Client: The target is the bacterial molybdopterin synthase sulfur carrier subunit: MPQVTVALPSLLAGIVGGARTLAIEADTLAGALGELVRRYPALKVHLFDESGAFRQHVLCFHNEESTRWLGSLDRPLAAGDAITIMQAVSGGA

The starting nanobody is: QVQLVETGGGLVQAGGSLRLSCAASGNISDFIFMGWYRQAPGKQRELVAAITRGGKTRYADSVQGRFTISRDNAKNAVYLQMNSLTPEDTAVYFCNADELIDRDDLIIYIYWGQGTQVTVSS

The predicted pose of the binder on its target:
């Protein structure tokens, strides 16, 4: 399984012991997010709503691509890929 | 502060073309993501096309091959060329952009335009 990095916003870093970047091995983006939540269950409620979708204020990028434009999170990972969790502030409603 | 304004919507017959423009105002240095979404009556807003800072593009399956997104960083603008339009493309089209405002804390501002109506008659 390829090793990728997961970057977390500072507000969530406390849940993972202060680390801003984690190394995760997974074959797909969905697998990496599942492994992240398996290791740190408290992250689940901060990242996902009750339906399993990302919360409105949470963005996830695979390299440059936002998950908002992906049809499926089953996309394959390559070694050295970056997953970046960001927090959104709405500029309007 | 950034304002996004869409233009170019209107009424067109099936098979026709339209070009949407979205102009961003203000001092913008780090739009990492820009895109077009649409919302038809009674439906949820859906992604139509997106473009990254590096120029990588993504399209919804329903518009692939007919629509082209492009951006002009010098004009702070993004465009959607829509060809071979069908009545199913009728919707309000919204411009969207993400500005990375805090690289250390990974914070993004999300901007939406007011929308422009596109109506395709049969």
């Amino acid at each position: 399984m390829p090793q990728v990095t997961v970057a977390l916003p500072s507000l969530l870093a406390g849940i993972v012991g202060g680390a801003r970047t984690l190394a995760i091995e997974a074959d797909t983006l969905a697998g990496a997010l599942g492994e992240l939540v398996r290791r740190y269950p408290a992250l689940k409620v901060h990242l996902f709503d009750e339906s399993g979708a990302f919360r409105q204020h949470v963005l996830c990028f695979h390299n440059e691509e936002s998950t908002r434009w992906l049809g499926s999170l089953d996309r394959p990972l390559a070694a050295g890929d970056a997953i970046t969790i960001m927090q959104a502030v709405s500029g309007g409603a | 502060q950034v304002q996004l304004v869409e233009t170019g919507g209107g009424l067109v017959q099936a098979g026709g073309s339209l070009r949407l423009s979205c102009a961003a105002s203000g001092n913008i240095s780090d739009f990492i993501f820009m895109g077009w979404y649409r919302q038809a009556p009674g439906k949820q807003r859906e992604l139509v096309a997106a473009i990254t800072r590096g120029g990588k593009t993504r399209y919804a399956d329903s518009v692939q091959g007919r629509f082209t997104i492009s951006r002009d960083n010098a004009k702070n603008a993004v465009y959607l060329q829509m060809n071979s339009l069908t009545p199913e493309d009728t919707a309000v089209y919204f411009c969207n952009a993400d500005e990375l405002i805090d690289r250390d804390d990974l914070i993004i501002y999300i901007y939406w335009g007011q929308g422009t109506q596109v109506t395709v008659s049969s």

Consultant: Every structure and every effect on binding discussed here is computed, not measured.

Client: Numbering straight along each chain, the first round makes L100Y and I108M in the binder's CDR3. Leu100 only grazes the target's Met86, while Ile108 rests against its Leu59, Phe61 and Met86. What happens?

Consultant: The pair ranks about level with the starting design, which remains the template. Tyr100 lies more fully against Met86, and Met108 keeps the isoleucine's contacts, including backbone hydrogen bonds to target Gln87 and Val89. The binder's Ile32 loses Phe61 and Met86, however, so gains and losses may cancel.

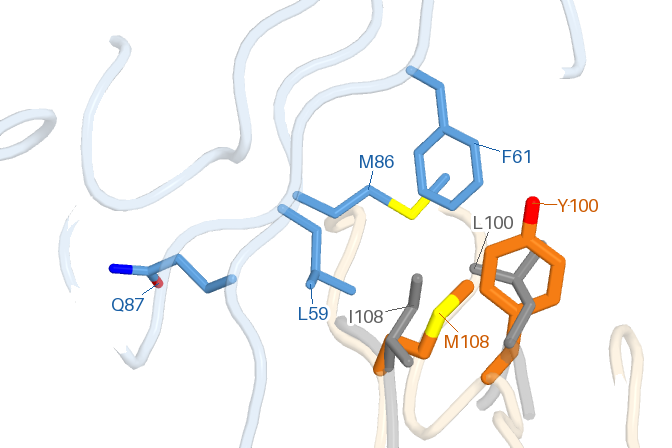
I108M and L100Y near target Leu59, Phe61, Met86 and Gln87, with old side chains gray, new ones orange and target residues blue. Dashes in these pictures mark polar contacts in a single prediction; the text goes by what most predictions agree on, which may be fewer bonds.

Client: Next come R58G and D105V. Arg58, in CDR2, forms a salt bridge with target Glu65 and leans on Trp69; Asp105, in CDR3, hydrogen-bonds to target Ser10.

Consultant: This is predicted to bind far worse, and both mutations are dropped. No reliable bound arrangement emerges. Glycine removes the arginine's charge and bulk, and valine's side chain cannot hydrogen-bond, so either could be responsible.

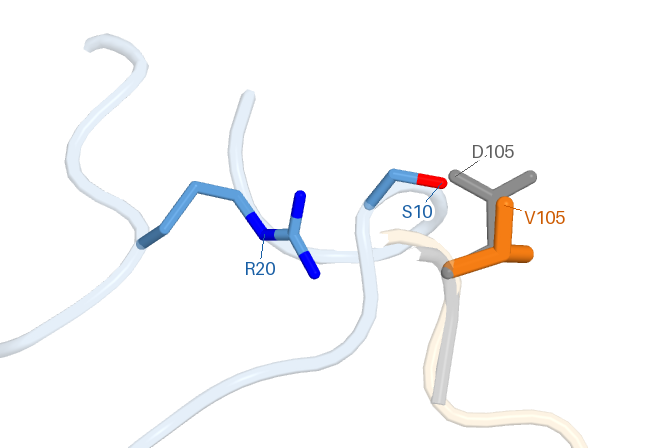
D105V with target Ser10 and Arg20.

Client: What about L106V alone? This CDR3 leucine nestles among the target's Ala7, Leu8, Pro9, Thr84 and Met86, with its backbone hydrogen-bonded to Gln87.

Consultant: It ranks far lower, so the leucine stays. The complex is too uncertain to read contacts from. Valine is also hydrophobic, but it is shorter and branches next to the backbone, so I infer that this pocket needs leucine's reach and shape.

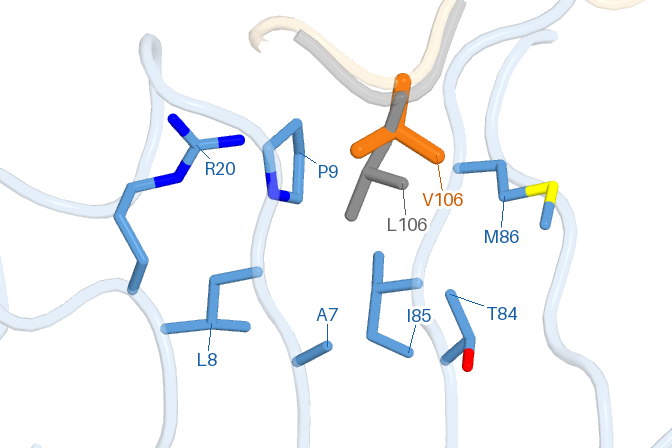
L106V among target Ala7, Leu8, Pro9, Arg20, Thr84, Ile85 and Met86.

Client: The next round pairs I108V with Y109R. Ile108 covers target Leu59, Phe61 and Met86, and Tyr109 touches Val89.

Consultant: Together they are expected to help, and this becomes the template. Val108 gives up Phe61 but keeps Leu59, Met86 and the backbone bonds. Arg109 runs along target Val89, Ser90 and Gly91, and the binder's Ile107 now meets Val89. A closer fit along the target's final strand may explain the gain, though neither mutation can be credited separately.

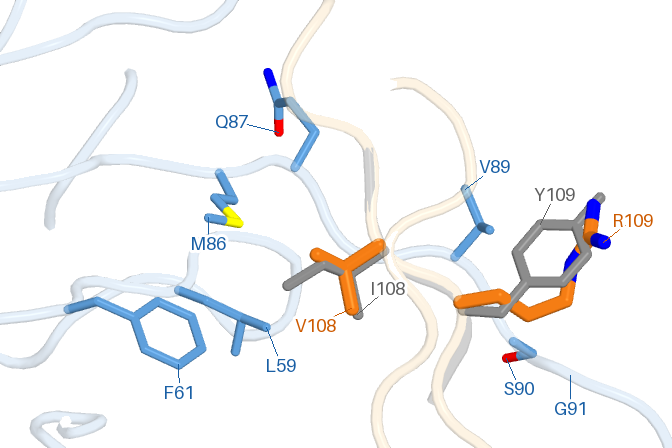
I108V and Y109R with target Leu59, Phe61, Met86, Gln87, Val89, Ser90 and Gly91.

Client: And G54R, in CDR2? The glycine's backbone hydrogen-bonds to target Glu64.

Consultant: Predicted binding hardly moves, and the template is unchanged. Arg54 lies against Glu64 and forms a salt bridge, but the backbone bond goes. Exposed charge pairs often earn little because water already satisfies both partners, which may apply here.

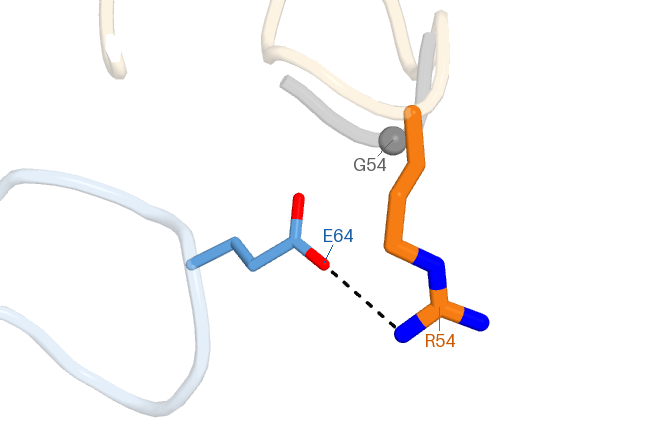
G54R beside target Glu64.

Client: Nearby, Thr52 both touches and hydrogen-bonds to target Glu64. How does T52S fare?

Consultant: It ranks about the same and is not kept. Serine preserves both interactions through a similar small, hydroxyl-bearing side chain, suggesting that threonine's methyl group adds little.

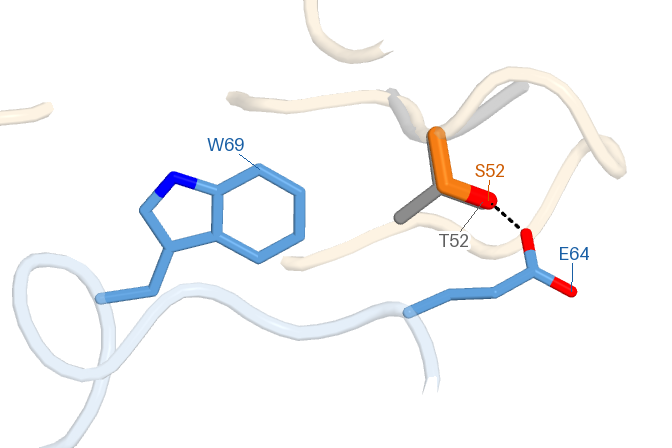
T52S with target Glu64 and Trp69.

Client: Now A50L with R58E. Both CDR2 residues touch target Trp69, and Arg58 pairs with Glu65 while sitting near the target's like-charged Arg75.

Consultant: The design ranks far lower, with no trustworthy placement on the target, and is discarded. Glutamate might suit Arg75, but it would face Glu65 with the same charge. Leucine may also crowd Trp69 where alanine fits. The pair doesn't separate these explanations.

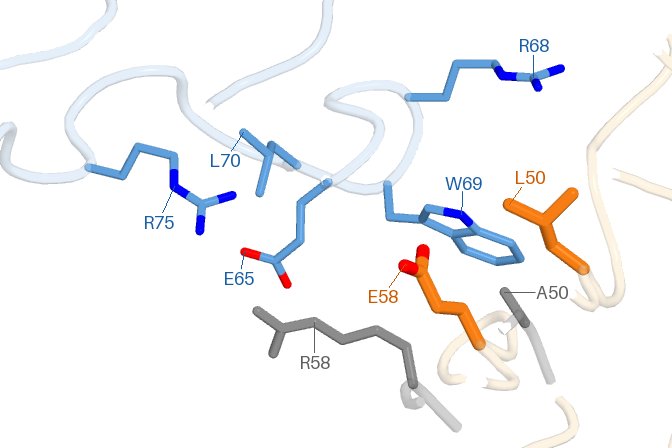
R58E and A50L with target Glu65, Arg68, Trp69, Leu70 and Arg75.

Client: Back in CDR3, what do D105Q and I110S do? Asp105 touches and hydrogen-bonds to target Ser10. Ile110 sits against target Leu59 and Ala88, with backbone bonds to Val89 and Gly91.

Consultant: They are expected to hurt badly, so neither is kept. Gln105 still hydrogen-bonds to Ser10. Ser110 holds the backbone bonds but loses Leu59 and Ala88, and farther off the binder's Thr52 lets go of Glu64. I suspect the lost hydrophobic cover at 110, though that mutation is not isolated.

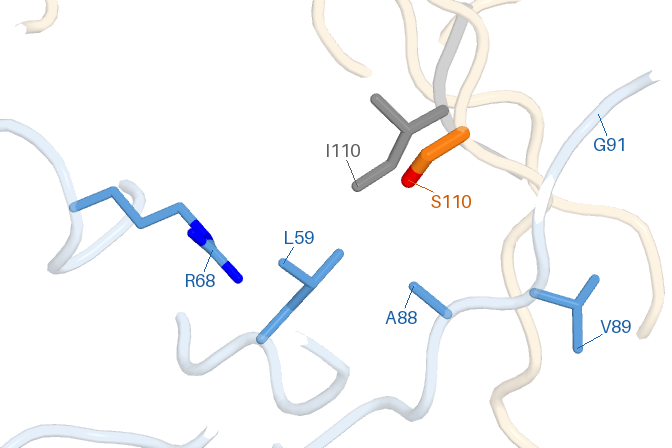
I110S with target Leu59, Arg68, Ala88, Val89 and Gly91.

Client: One position along is Y111K. The tyrosine rests on target Gly91.

Consultant: There is no real change in rank, and the tyrosine stays. Lys111 finds no lasting partner, while the binder's Arg109 loses Ser90 and Ile110 loses its backbone bond to Gly91. These contacts near the target's tail seem to count for little.

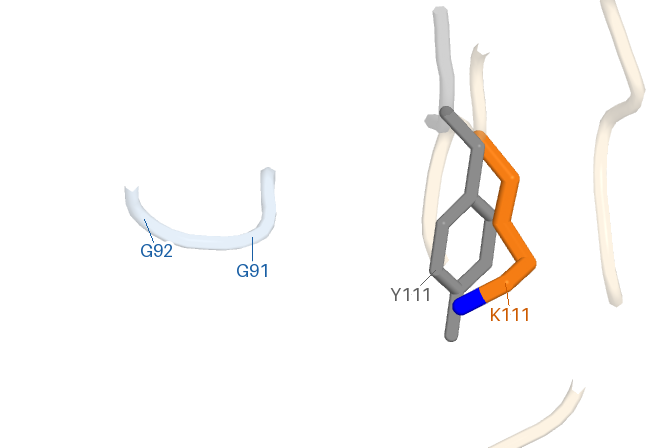
Y111K near target Gly91 and Gly92.

Client: What about D105H by itself, replacing the aspartate that hydrogen-bonds to target Ser10?

Consultant: It is predicted to bind about as well, leaving the template as it is. His105 touches Ser10 without the hydrogen bond, so neither that bond nor the negative charge looks essential. This adds suspicion to the partner mutations in the earlier pairs, although histidine cannot speak for valine or glutamine.

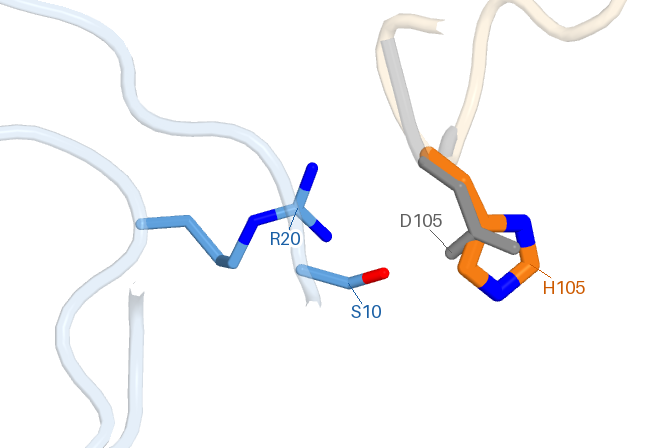
D105H with target Ser10 and Arg20.

Client: Then R58Y with L106N. Arg58 engages target Glu65 and Trp69, and Leu106 fills the pocket between the target's Ala7, Leu8, Pro9, Thr84 and Met86.

Consultant: This ranks lower and is set aside. Tyr58 keeps Trp69 but has no salt bridge. Asn106 retains Pro9, Met86 and the backbone bond to Gln87, and adds a hydrogen bond to the backbone of target Ile85, yet loses Ala7, Leu8 and Thr84. Either the missing charge pair or the emptier pocket could account for it.

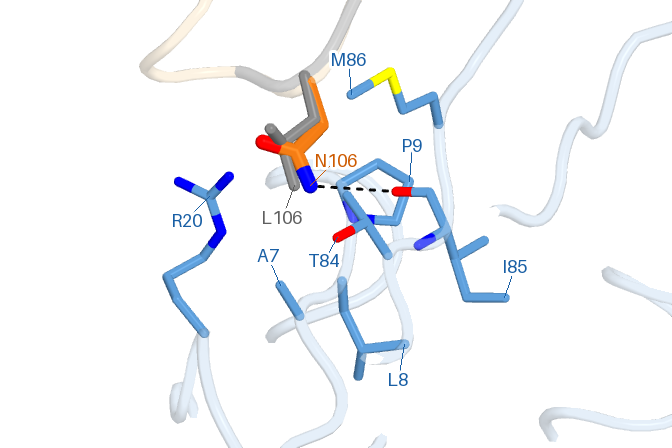
L106N among target Ala7, Leu8, Pro9, Arg20, Thr84, Ile85 and Met86.

Client: In CDR1, Ile32 lies against target Phe61 and Met86. What does I32L do?

Consultant: It is predicted to bind better and becomes the template. Leu32 touches the same residues, while the binder's Phe33 loses Ser66 and its Lys56 loses a salt bridge with Glu65. Those contacts don't explain the gain; leucine's different branching may simply fit this hydrophobic patch more comfortably.

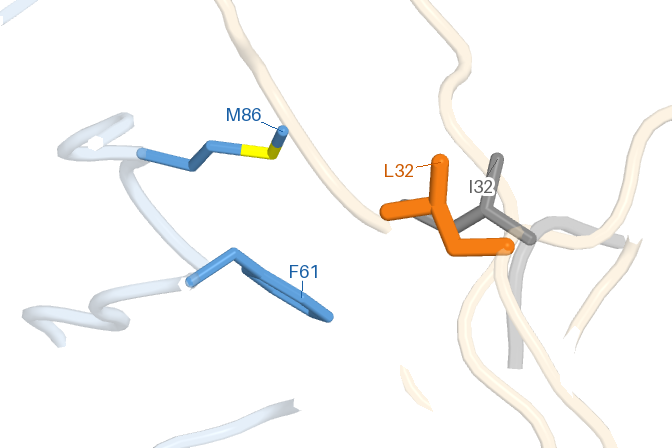
I32L against target Phe61 and Met86.

Client: And L106Q alone, replacing the leucine in the pocket by target Pro9 and Met86?

Consultant: That is expected to hurt, so Leu106 remains. Like asparagine, glutamine keeps Pro9 and Met86 and hydrogen-bonds to the Ile85 backbone, but misses Ala7, Leu8 and Thr84. A new polar bond apparently cannot repay the lost packing. Taken with valine, this suggests that both shape and nonpolar character matter.

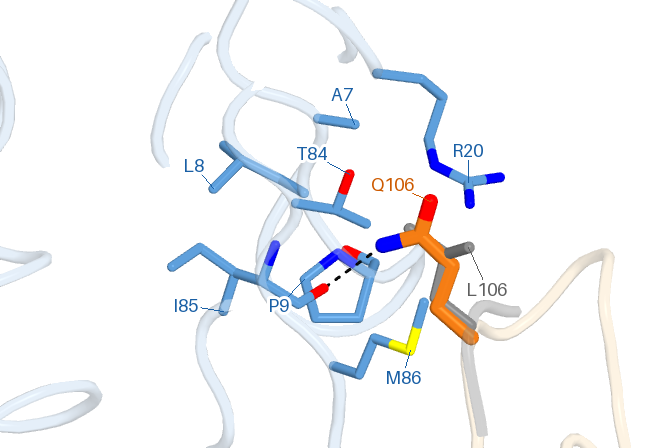
L106Q among target Ala7, Leu8, Pro9, Arg20, Thr84, Ile85 and Met86.

Client: Next are F33T in CDR1 and R103A in CDR3. Phe33 now touches target Phe61, Arg68 and Trp69, while Arg103 has no consistent contact.

Consultant: The pair ranks higher and is carried forward as the template. Thr33 touches only Trp69, and Ala103 stays clear of the target, so added contacts are not the explanation. The smaller residue at 33 may relieve crowding, or removing the arginine may help the loop, but I cannot assign the credit.

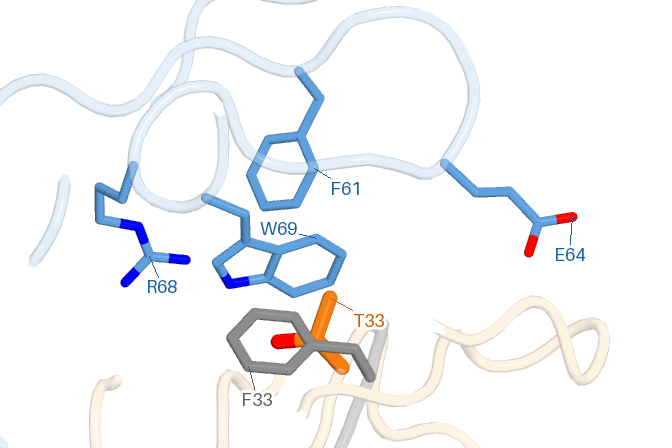
F33T with target Phe61, Glu64, Arg68 and Trp69.

Client: How does G54R do on this template, where the glycine's backbone still bonds to target Glu64?

Consultant: Once more the rank is essentially unchanged, and glycine stays. Arg54 again swaps the backbone bond for side-chain contact and a salt bridge with Glu64, apparently an even trade.

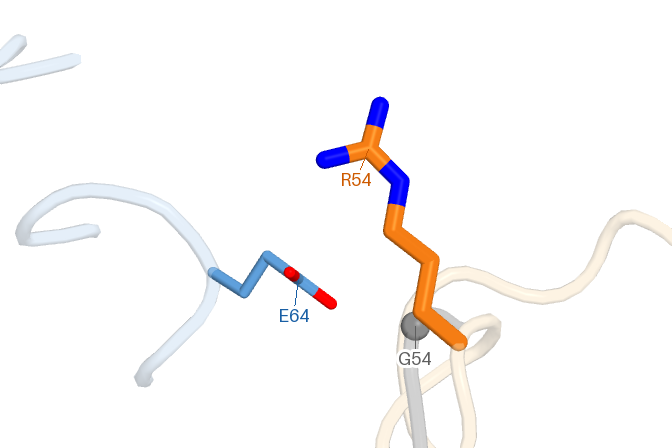
G54R beside target Glu64.

Client: What of D30N, at a CDR1 position with no stable hold on the target?

Consultant: It is expected neither to help nor to hurt, and is not adopted. Asn30 makes no lasting contact either, although the binder's Lys56 now touches Glu65. The charge at 30 probably lies too far from the target to matter.

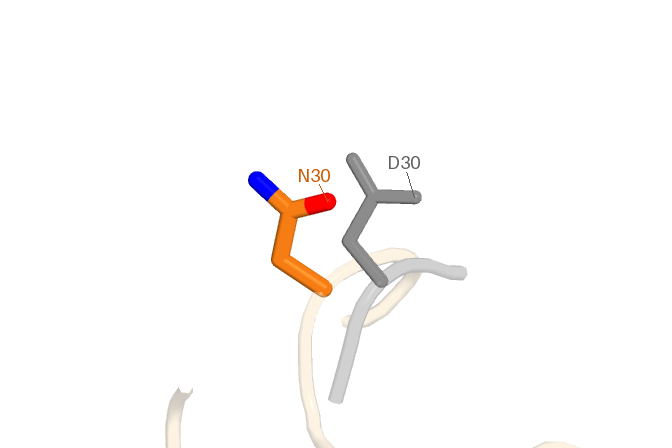
D30N, with no target residue close enough to be drawn.

Client: Now T52S with R53S. Thr52 hydrogen-bonds to target Glu64 and touches both it and Trp69; Arg53 only brushes Glu64.

Consultant: Predicted binding is much the same, so the template stands. Ser52 holds Glu64 but loses Trp69, and Ser53 remains marginal. Elsewhere, binder Thr33 reaches Phe61 and Lys56 reaches Glu65. The arginine at 53 seems to gain little from the nearby acid.

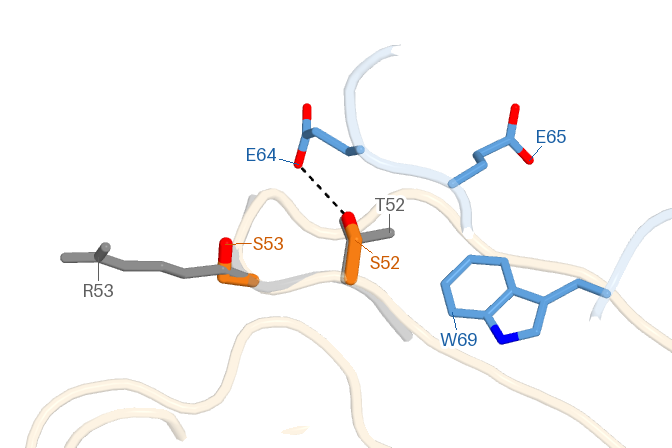
T52S and R53S with target Glu64, Glu65 and Trp69.

Client: And T52S with G54R? Both original residues hydrogen-bond to target Glu64, and Thr52 also touches Trp69.

Consultant: They rank level with the template and are not kept. Ser52 maintains its hydrogen bond but loses Trp69, and Arg54 lies against Glu64, this time without a salt bridge. Binder Thr33 and Lys56 again pick up Phe61 and Glu65. This edge of the interface appears to accept several arrangements equally.

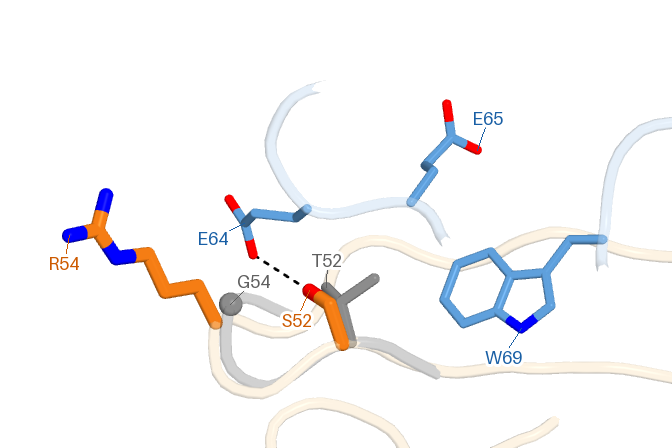
T52S and G54R with target Glu64, Glu65 and Trp69.

Client: Which design comes out best overall?

Consultant: The one carrying I32L, F33T, R103A, I108V and Y109R. It ranks far higher than the start, and its interface is predicted with confidence: QVQLVETGGGLVQAGGSLRLSCAASGNISDFLTMGWYRQAPGKQRELVAAITRGGKTRYADSVQGRFTISRDNAKNAVYLQMNSLTPEDTAVYFCNADELIDADDLIVRIYWGQGTQVTVSS

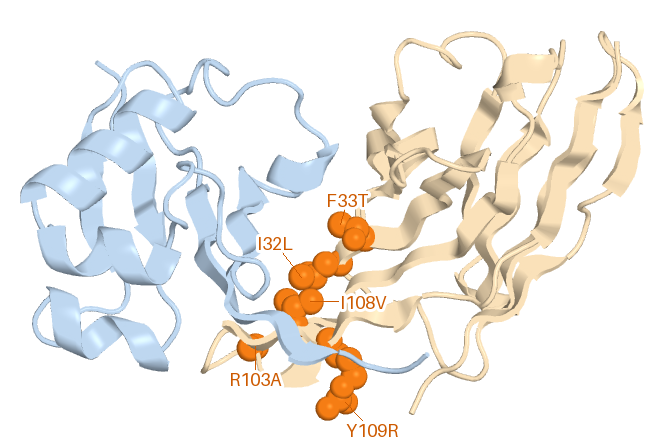
The whole final complex, with the target pale blue, the binder pale orange and side chains that differ from the start as orange spheres.

Client: So what does this target want from a binder?

Consultant: The predictions favor a CDR3 that runs along the target's final strand, with binder positions 106, 108 and 110 making backbone bonds to Gln87, Val89 and Gly91 and supplying hydrophobic side chains. Leucine is preferred at 106, in the pocket by Pro9. Valine at 108 does well alongside arginine at 109, and isoleucine at 110 covers target Leu59 and Ala88. Leucine at binder position 32 suits the Phe61 and Met86 patch.

Around target Trp69, the best-ranked design uses Leu47, small side chains at 33 and 50, and Arg58, which also pairs with Glu65. A small hydroxyl residue at binder position 52 serves Glu64, and binder Asp98 pairs with Arg68.

The predictions argue against shorter or polar residues at 106. With less certainty, since those mutations came in pairs, they also disfavor serine at 110, bulk at 50 and replacing Arg58. Positions 30, 53, 54, 105 and 111 accept some substitutions, but an extra salt bridge to Glu64 brings no predicted gain.